Side-chain changes in a helical minibinder against a DUF5919 domain

The target is a DUF5919 domain-containing protein from Actinomycetes. Its binding site brings together helix, strand and loop residues, both nonpolar and charged. The binder is a 63-residue miniprotein with two helices.

Target sequence: MLWPRIVRNSVRTGSDREIVRSYPYRSACPSSVWGELTQGATEDITLAGFTNYFLWLDQPAYVDTLRRKAEAGCRVRFLLGDPEGEVTRQREAVEDVALTVSTRIRITLEHLARLGDVPGVEARFSAASDATNHVSLSVFRFDRDALVTPHLARVVGHDSPMLHLRRQEERGLFDRFADHVEELWERGREV

Starting binder sequence: MKSRSERREELREQAEKIVEAMINSLRSALEDDEEDEEELEEYREVFREVFEEWLEYQERREQ

In silico complex, binder last:
């Protein structure tokens, strides 16, 4: 037996084992799941929603929670859409609602300002070249767990599903979404 | 007025577009080799299974 790890057609990716749960729409994922994942994280919280607006509605005292995580040494990163970007304006035209996409991003920025200058908290806007991918796919990482939501409003006129992933193996489904976010982060620019 | 059968087919087309958008987002982060394309095909099938539950939810919501 020479190369057990190189026999790829006999090795499952494990991607279905990394799906802890699927939710038919975002608010079907209980706020307690968001709270538990946030409280349990010790190394990395990355919130890569285009607006991240719902976090401030659904999670009690979330600014204080994130501040405490960062003070305890957890990296806390926000990857946001550019409120003045072209993709933001295009999405606003499609949604056509009073609480516009750019306004939702600015509300998030106000909450981030309340965090203050805490070491370990960073925020970036995704690059213009990535904005279509970013607005289409939100990823929220909590160490080895992730919540993932596709957002194709032009294609889907209904609430988008959400996947809860947990890392089980190298190069599995979790790692693919985590790598996607890291690519967007590296090309992003400071808020 | 669309029949329930026509509406169901429209929802399936929308789900397929969601699946392809997710795959395209993941592809942009990969190095684009042959092993990656086979892996993406496995993910496509997994996403299709996940979105069957989404389709059932959407159909109930429209009743």
């Amino acid at each position: 037996m020479l190369w057990p790890r190189i026999v790829r057609n006999s090795v499952r990716t494990g991607s279905d084992r990394e799906i802890v749960r699927s939710y038919p729409y975002r608010s079907a994922c209980p706020s307690s799941v968001w709270g538990e994942l946030t409280q349990g994280a010790t190394e990395d919280i990355t919130l890569a929603g285009f607006t991240n607006y719902f976090l401030w509605l659904d999670q009690p005292a979330y600014v204080d929670t994130l501040r405490r995580k960062a003070e305890a040494g957890c990296r806390v990163r926000f990857l946001l859409g550019d409120p003045e970007g072209e993709v933001t304006r295009q999405r606003e035209a499609v949604e056509d609602v009073a609480l516009t996409v750019s306004t939702r991003i600015r509300i998030t920025l106000e909450h981030l300002a309340r965090l203050g200058d805490v070491p370990g908290v960073e925020a970036r806007f995704s690059a213009a070249s990535d904005a279509t991918n970013h607005v289409s796919l939100s990823v929220f990482r909590f160490d080895r767990d992730a919540l993932v939501t596709p957002h194709l409003a032009r294609v889907v006129g209904h609430d988008s599903p959400m996947l809860h992933l947990r890392r089980q193996e190298e190069r599995g489904l979790f790692d693919r979404f985590a790598d996607h976010v890291e690519e967007l982060w590296e090309r992003g620019r400071e808020v | 007025m669309k029949s329930r059968s026509e509406r169901r087919e429209e929802l399936r087309e929308q789900a397929e577009k969601i699946v392809e958008a997710m795959i395209n987002s993941l592809r942009s982060a990969l190095e684009d080799d042959e092993e990656d394309e086979e892996e993406l095909e496995e993910y496509r099938e997994v996403f299709r299974e996940v979105f069957e539950e989404w389709l059932e939810y959407q159909e109930r919501r429209e009743q």

All structures and outcomes described here are computed, with each predicted complex judged at its interface, and none is measured. Each variant is built on the reference, the best design so far, and compared with it. Changed residues always belong to the binder, and the partners they contact belong to the target.

The first variant has glutamine in place of Tyr57, a second-helix residue that packs against the target's Tyr25. It ranks worse than the starting design, and no reliable bound arrangement emerges. Glutamine probably cannot replace the broad face that one aromatic ring offers another.

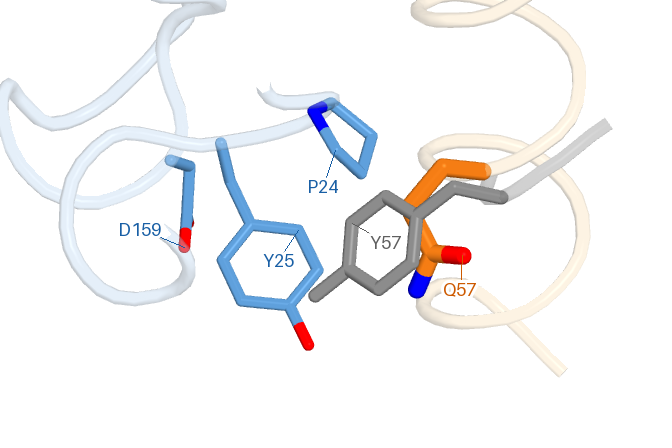
Glutamine in place of Tyr57 near target Pro24, Tyr25 and Asp159, with the old side chain gray, the new one orange and target residues blue. Each close-up shows one of several predicted models, with close polar atoms joined by dashes; the discussion ignores those that don't recur across predictions.

The next puts valine in place of Ile18, glutamine in place of Leu30 and glutamate in place of Phe47. Ile18 lies against target Pro150 and Leu152, Leu30 against Arg176, and Phe47 against Leu163, Leu173 and Phe177. The calculation disfavors this variant and cannot place it with confidence. A charge among nonpolar partners is a plausible cause, but all three changes remove hydrophobic surface.

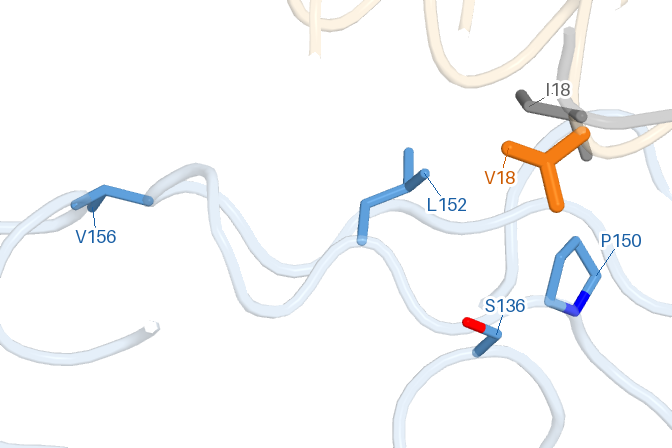
Valine in place of Ile18, with target Ser136, Pro150, Leu152 and Val156.

Methionine in place of Leu30 alters only the loop residue resting on target Arg176. The change is predicted to strengthen binding and enters the reference. Methionine keeps that contact, while neighboring Ala29 now reaches target Asp179. Its flexible chain may let the end of the first helix settle closer.

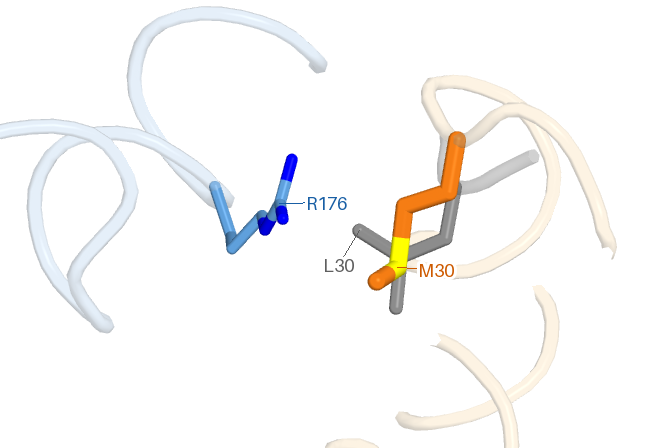
Methionine in place of Leu30, with target Arg176.

Alanine in place of Glu49 trims a second-helix side chain touching target Val11. The ranking is essentially unchanged, so the reference stays. Alanine has no steady partner, and the binder's Arg61 loses its salt bridge to Asp159, suggesting that neither contact contributes much.

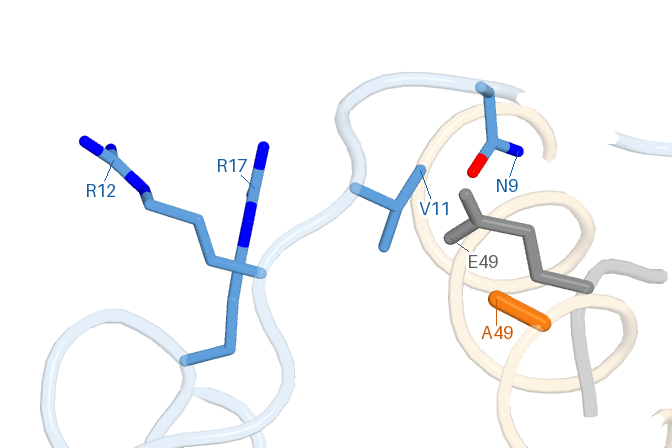
Alanine in place of Glu49, with target Asn9, Val11, Arg12 and Arg17.

Another variant combines tyrosine in place of Ser28, histidine in place of Tyr43 and asparagine in place of Arg61. Ser28 grazes target His180 and Glu183, Tyr43 packs on Leu173 and Arg176, and Arg61 pairs with Asp159. It ranks far worse, with no dependable docked structure. Crowding at position 28 or lost packing at 43 could be responsible, but the effects cannot be separated.

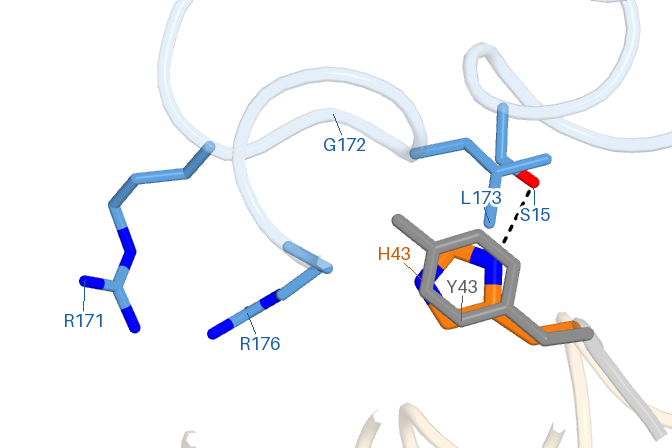
Histidine in place of Tyr43, with target Ser15, Arg171, Gly172, Leu173 and Arg176.

Asparagine in place of Glu39 changes the second-helix residue that forms a salt bridge with target Arg176. The modelled interaction gets weaker. Asparagine only brushes the arginine, and is probably too short to make a good polar contact.

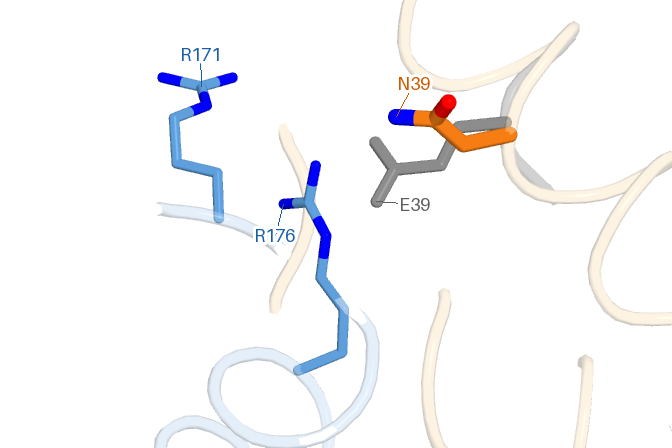
Asparagine in place of Glu39, with target Arg171 and Arg176.

Isoleucine in place of Ala21 enlarges a first-helix residue with no steady target contact. This variant ranks better and becomes the reference. Ile21 packs against target Ser136, Leu137 and Pro150, and the binder's Gln14, Ile18 and Met22 gain contacts with Leu152, Pro161 and Val148, respectively. The branched side chain appears to fill vacant, largely nonpolar space and seat the helix more closely.

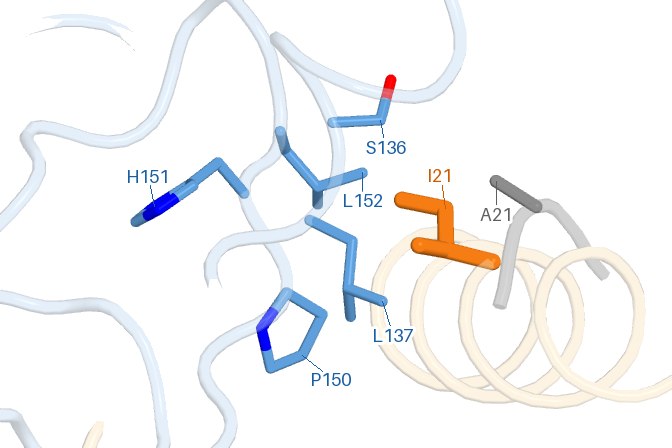
Isoleucine in place of Ala21, with target Ser136, Leu137, Pro150, His151 and Leu152.

Methionine in place of Gln14, leucine in place of Phe47 and lysine in place of Arg61 come next. The old residues meet target Leu152, the Leu163, Leu173 and Phe177 cluster, and Asp159, respectively. Together the changes are predicted to weaken binding. Met14 and Lys61 keep their partners, but Leu47 scarcely reaches Leu163, and the binder's Ile21 and Leu26 lose packing. Position 47 is the likeliest cause, though it is not isolated here.

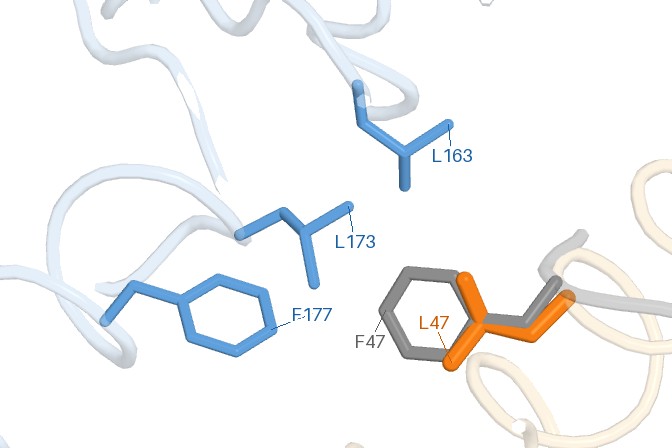
Leucine in place of Phe47, with target Leu163, Leu173 and Phe177.

The following variant has asparagine in place of Ser25, arginine in place of Tyr43 and aspartate in place of Glu49. Ser25 hydrogen-bonds to target His180 through its backbone, Tyr43 packs on Arg17 and Leu173 and bonds to the latter's backbone, and Glu49 touches Arg12. It ranks level with the reference, which is retained. Asn25 hydrogen-bonds to Ser136 and His180, while Arg43 keeps the Leu173 packing and forms a salt bridge with Asp16. These gains may be offset by Arg43's proximity to the like-charged Arg176, by Asp49 lacking a partner and by lost packing elsewhere.

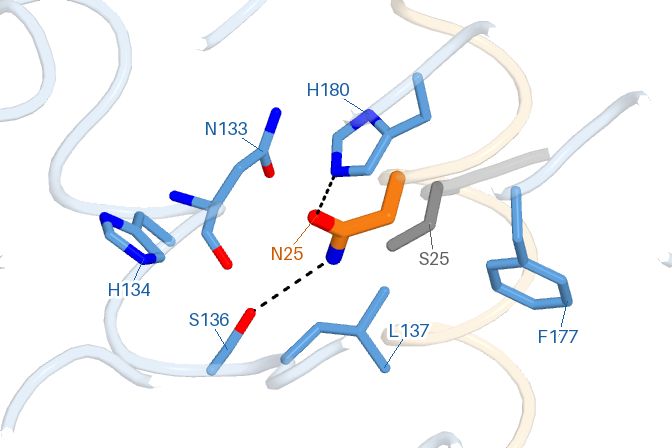
Asparagine in place of Ser25, with target Asn133, His134, Ser136, Leu137, Phe177 and His180.

Glutamate in place of Lys17 reverses a charge on the first helix, where lysine lies against target Leu152. Predicted binding hardly shifts, and the change is not kept. Glutamate preserves the packing and adds a salt bridge to Arg154, which may be too exposed to solvent to count for much.

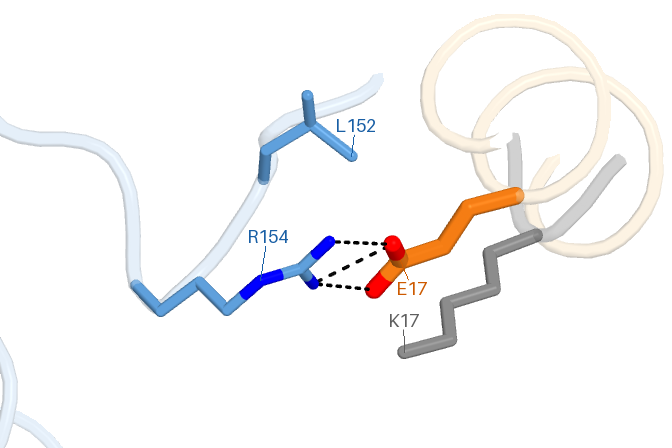
Glutamate in place of Lys17, with target Leu152 and Arg154.

Glutamate in place of Lys17 then returns with valine in place of Ala29 and isoleucine in place of Val46. Lys17 touches target Leu152, Ala29 touches Asp179, and Val46 skims Ile19. The calculation favors the combination, and all three are carried forward. Val29 spreads across Arg176, Asp179, His180 and Glu183, Ile46 packs on Arg17, and Glu17 stays on Leu152. Since Glu17 alone made no difference, the added nonpolar bulk is the likelier source, although neither enlargement is tested separately.

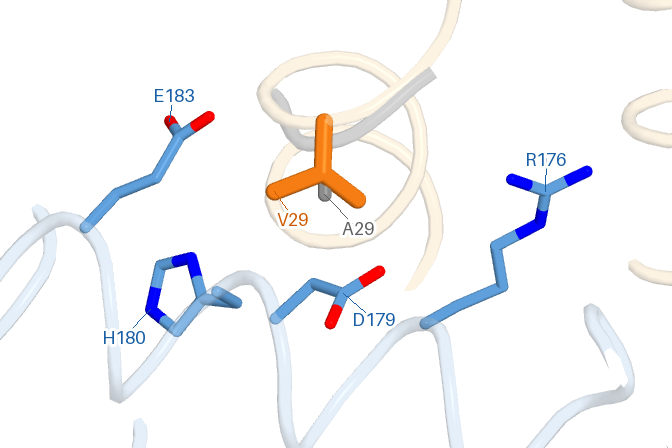
Valine in place of Ala29, with target Arg176, Asp179, His180 and Glu183.

Methionine in place of Gln14 is now tried alone, at a position touching target Leu152. The result is a tie, and glutamine stays. Met14 contacts Leu152 and Arg154, and the binder's Glu17 pairs with Arg154, but its Ser28 loses a hydrogen bond to His180. The gains and the loss may cancel.

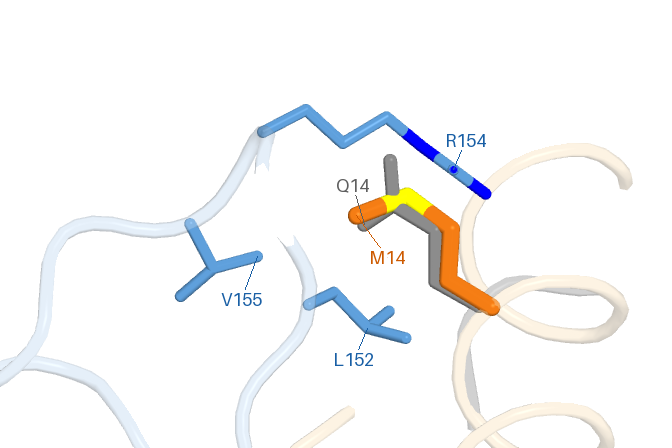
Methionine in place of Gln14, with target Leu152, Arg154 and Val155.

The next variant carries alanine in place of Ser25, alanine in place of Glu53 and glutamate in place of Arg61. Their predecessors hydrogen-bond, respectively, to target His180, to Ser22, and to His158 and the Gly157 backbone. The modelled interaction is about as strong as before, and the reference stands. Those bonds disappear, but Ala25 retains packing on Phe177 and His180, and the binder's Trp54 gains Pro24. The bonds seem dispensable, perhaps because water can satisfy the same groups.

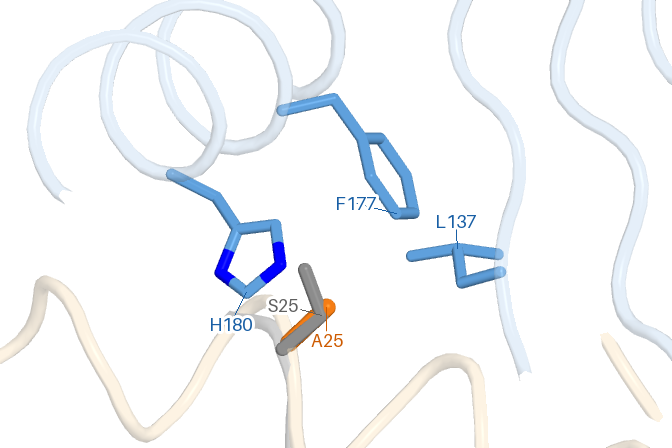
Alanine in place of Ser25, with target Leu137, Phe177 and His180.

Alanine in place of Ser25 recurs with threonine in place of Ser3 and glutamine in place of Glu39. Ser3 has no steady partner, Ser25 bonds to target His180, and Glu39 pairs with Arg176. The variant neither gains nor loses rank and is set aside. Thr3 stays free, Ala25 packs as before, and Gln39 hydrogen-bonds to Arg176 and the Arg171 backbone. Compared with asparagine, glutamine suggests that reach matters more than charge at position 39.

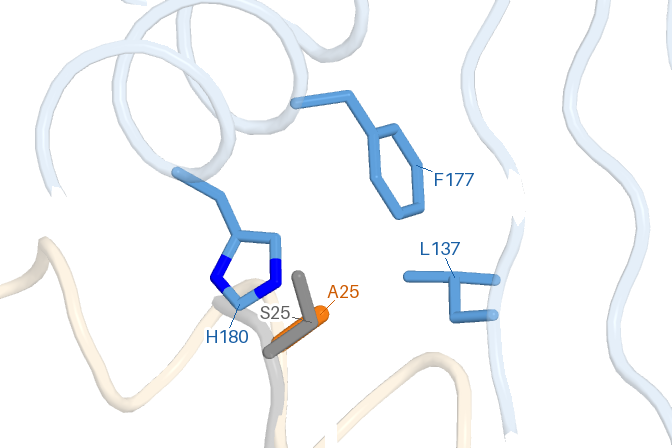
Alanine in place of Ser25, with target Leu137, Phe177 and His180.

Arginine in place of Glu9 reverses a charge early in the first helix, where glutamate makes no lasting target contact. The calculation is indifferent, so Glu9 remains. Arginine likewise finds no partner, consistent with a position outside the interface.

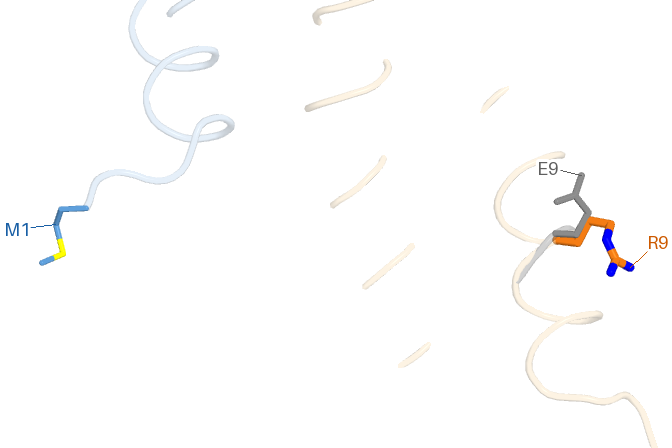
Arginine in place of Glu9, with target Met1.

Leucine in place of Phe47 is tested by itself, against the target's Leu163, Leu173 and Phe177. It is predicted to weaken binding. Only a glancing contact with Leu163 survives. Hydrophobic character is apparently insufficient without the size and shape of the ring.

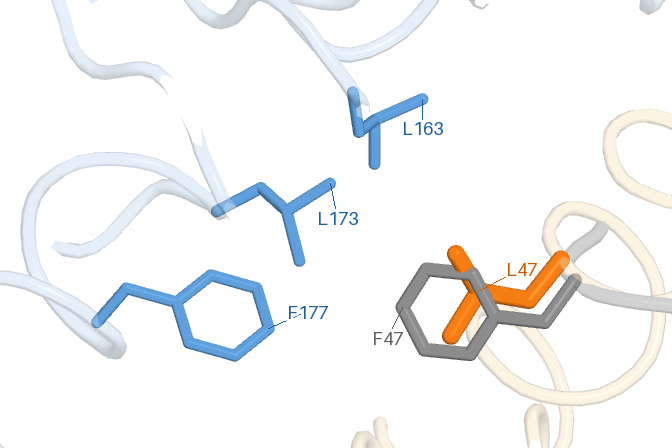
Leucine in place of Phe47, with target Leu163, Leu173 and Phe177.

Glutamate in place of Ala15 and glutamine in place of Glu16 accompany alanine in place of Ile46. Of the old residues, only Ile46 has a steady partner, target Arg17. The ranking holds, and so does the reference. Positions 15 and 16 remain free and Ala46 hardly touches Arg17, while the binder's Val50 and Trp54 gain Ser22 and Pro24, and its Ser25 loses contacts. Bulk at position 46 seems optional, which indirectly points to Val29 for the earlier gain.

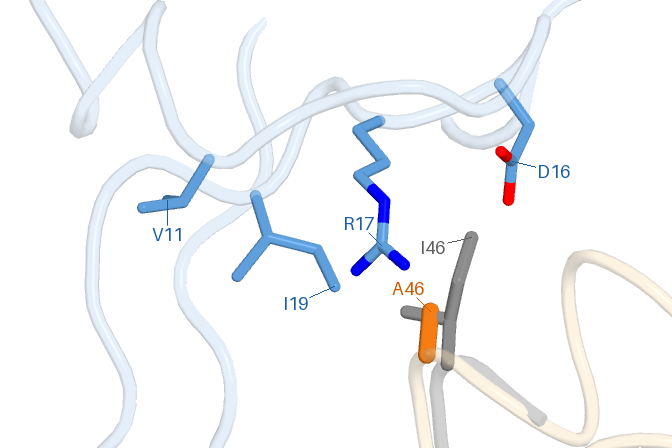
Alanine in place of Ile46, with target Val11, Asp16, Arg17 and Ile19.

Aspartate in place of Glu16 is combined with leucine in place of Phe51 and asparagine in place of Glu56. Glu16 has no partner, Phe51 packs on target Pro161 and Leu163, and Glu56 forms a salt bridge with Arg5. Predicted binding is little altered, and none is adopted. Leu51 keeps only Pro161, Asn56 loses the bridge, and the binder's Met22 leaves Val148 and Leu163. The contacts do not explain why these losses are tolerated.

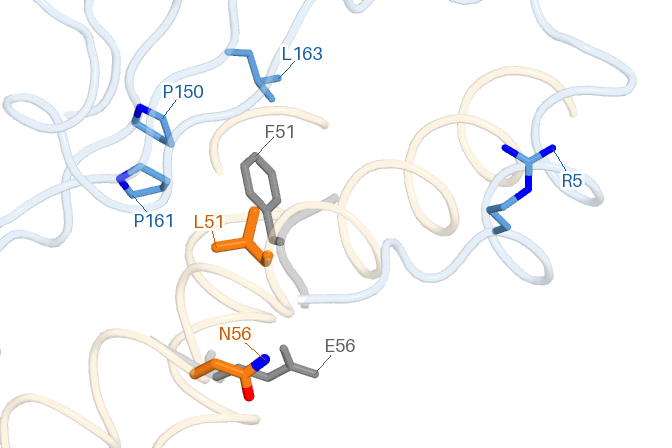
Leucine in place of Phe51 and asparagine in place of Glu56, with target Arg5, Pro150, Pro161 and Leu163.

The best design overall carries Glu17, Ile21, Val29, Met30 and Ile46. It ranks far better than the starting design, and its interface is predicted with confidence.

Final binder sequence: MKSRSERREELREQAEEIVEIMINSLRSVMEDDEEDEEELEEYREIFREVFEEWLEYQERREQ

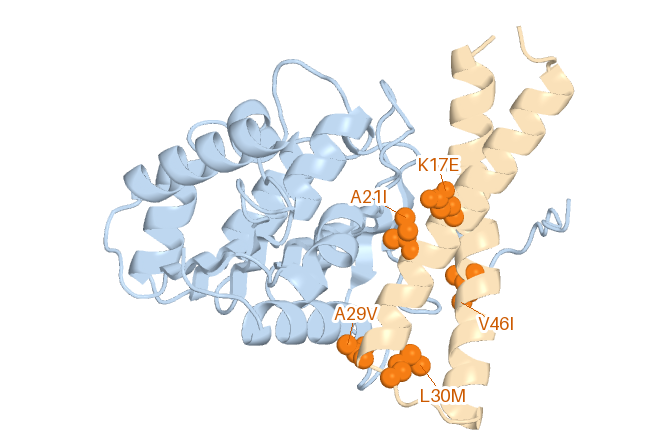
The final complex, with the target pale blue, the binder pale orange and side chains that differ from the start as orange spheres.

The predictions favor a binder that covers this target's nonpolar surface closely. They prefer phenylalanine at binder position 47 against target Leu163, Leu173 and Phe177, tyrosine at 57 against Tyr25, and isoleucine at 21 against Ser136, Leu137 and Pro150. The binder's Ile18, Met22, Leu26 and Trp54 extend this surface, though their individual contributions are untested. Around target Arg176, the calculation favors methionine at 30, probably valine at 29, and a polar side chain at 39 as long as glutamate or glutamine.

Binder positions 14, 17, 25, 46, 49, 53, 56 and 61 appear more permissive, and extra salt bridges or hydrogen bonds bring no clear predicted benefit. The changes to avoid are replacing the rings at 47 and 57 with smaller or polar side chains, shortening residue 39 and, less certainly, pairing a bulky residue at 28 with histidine at 43.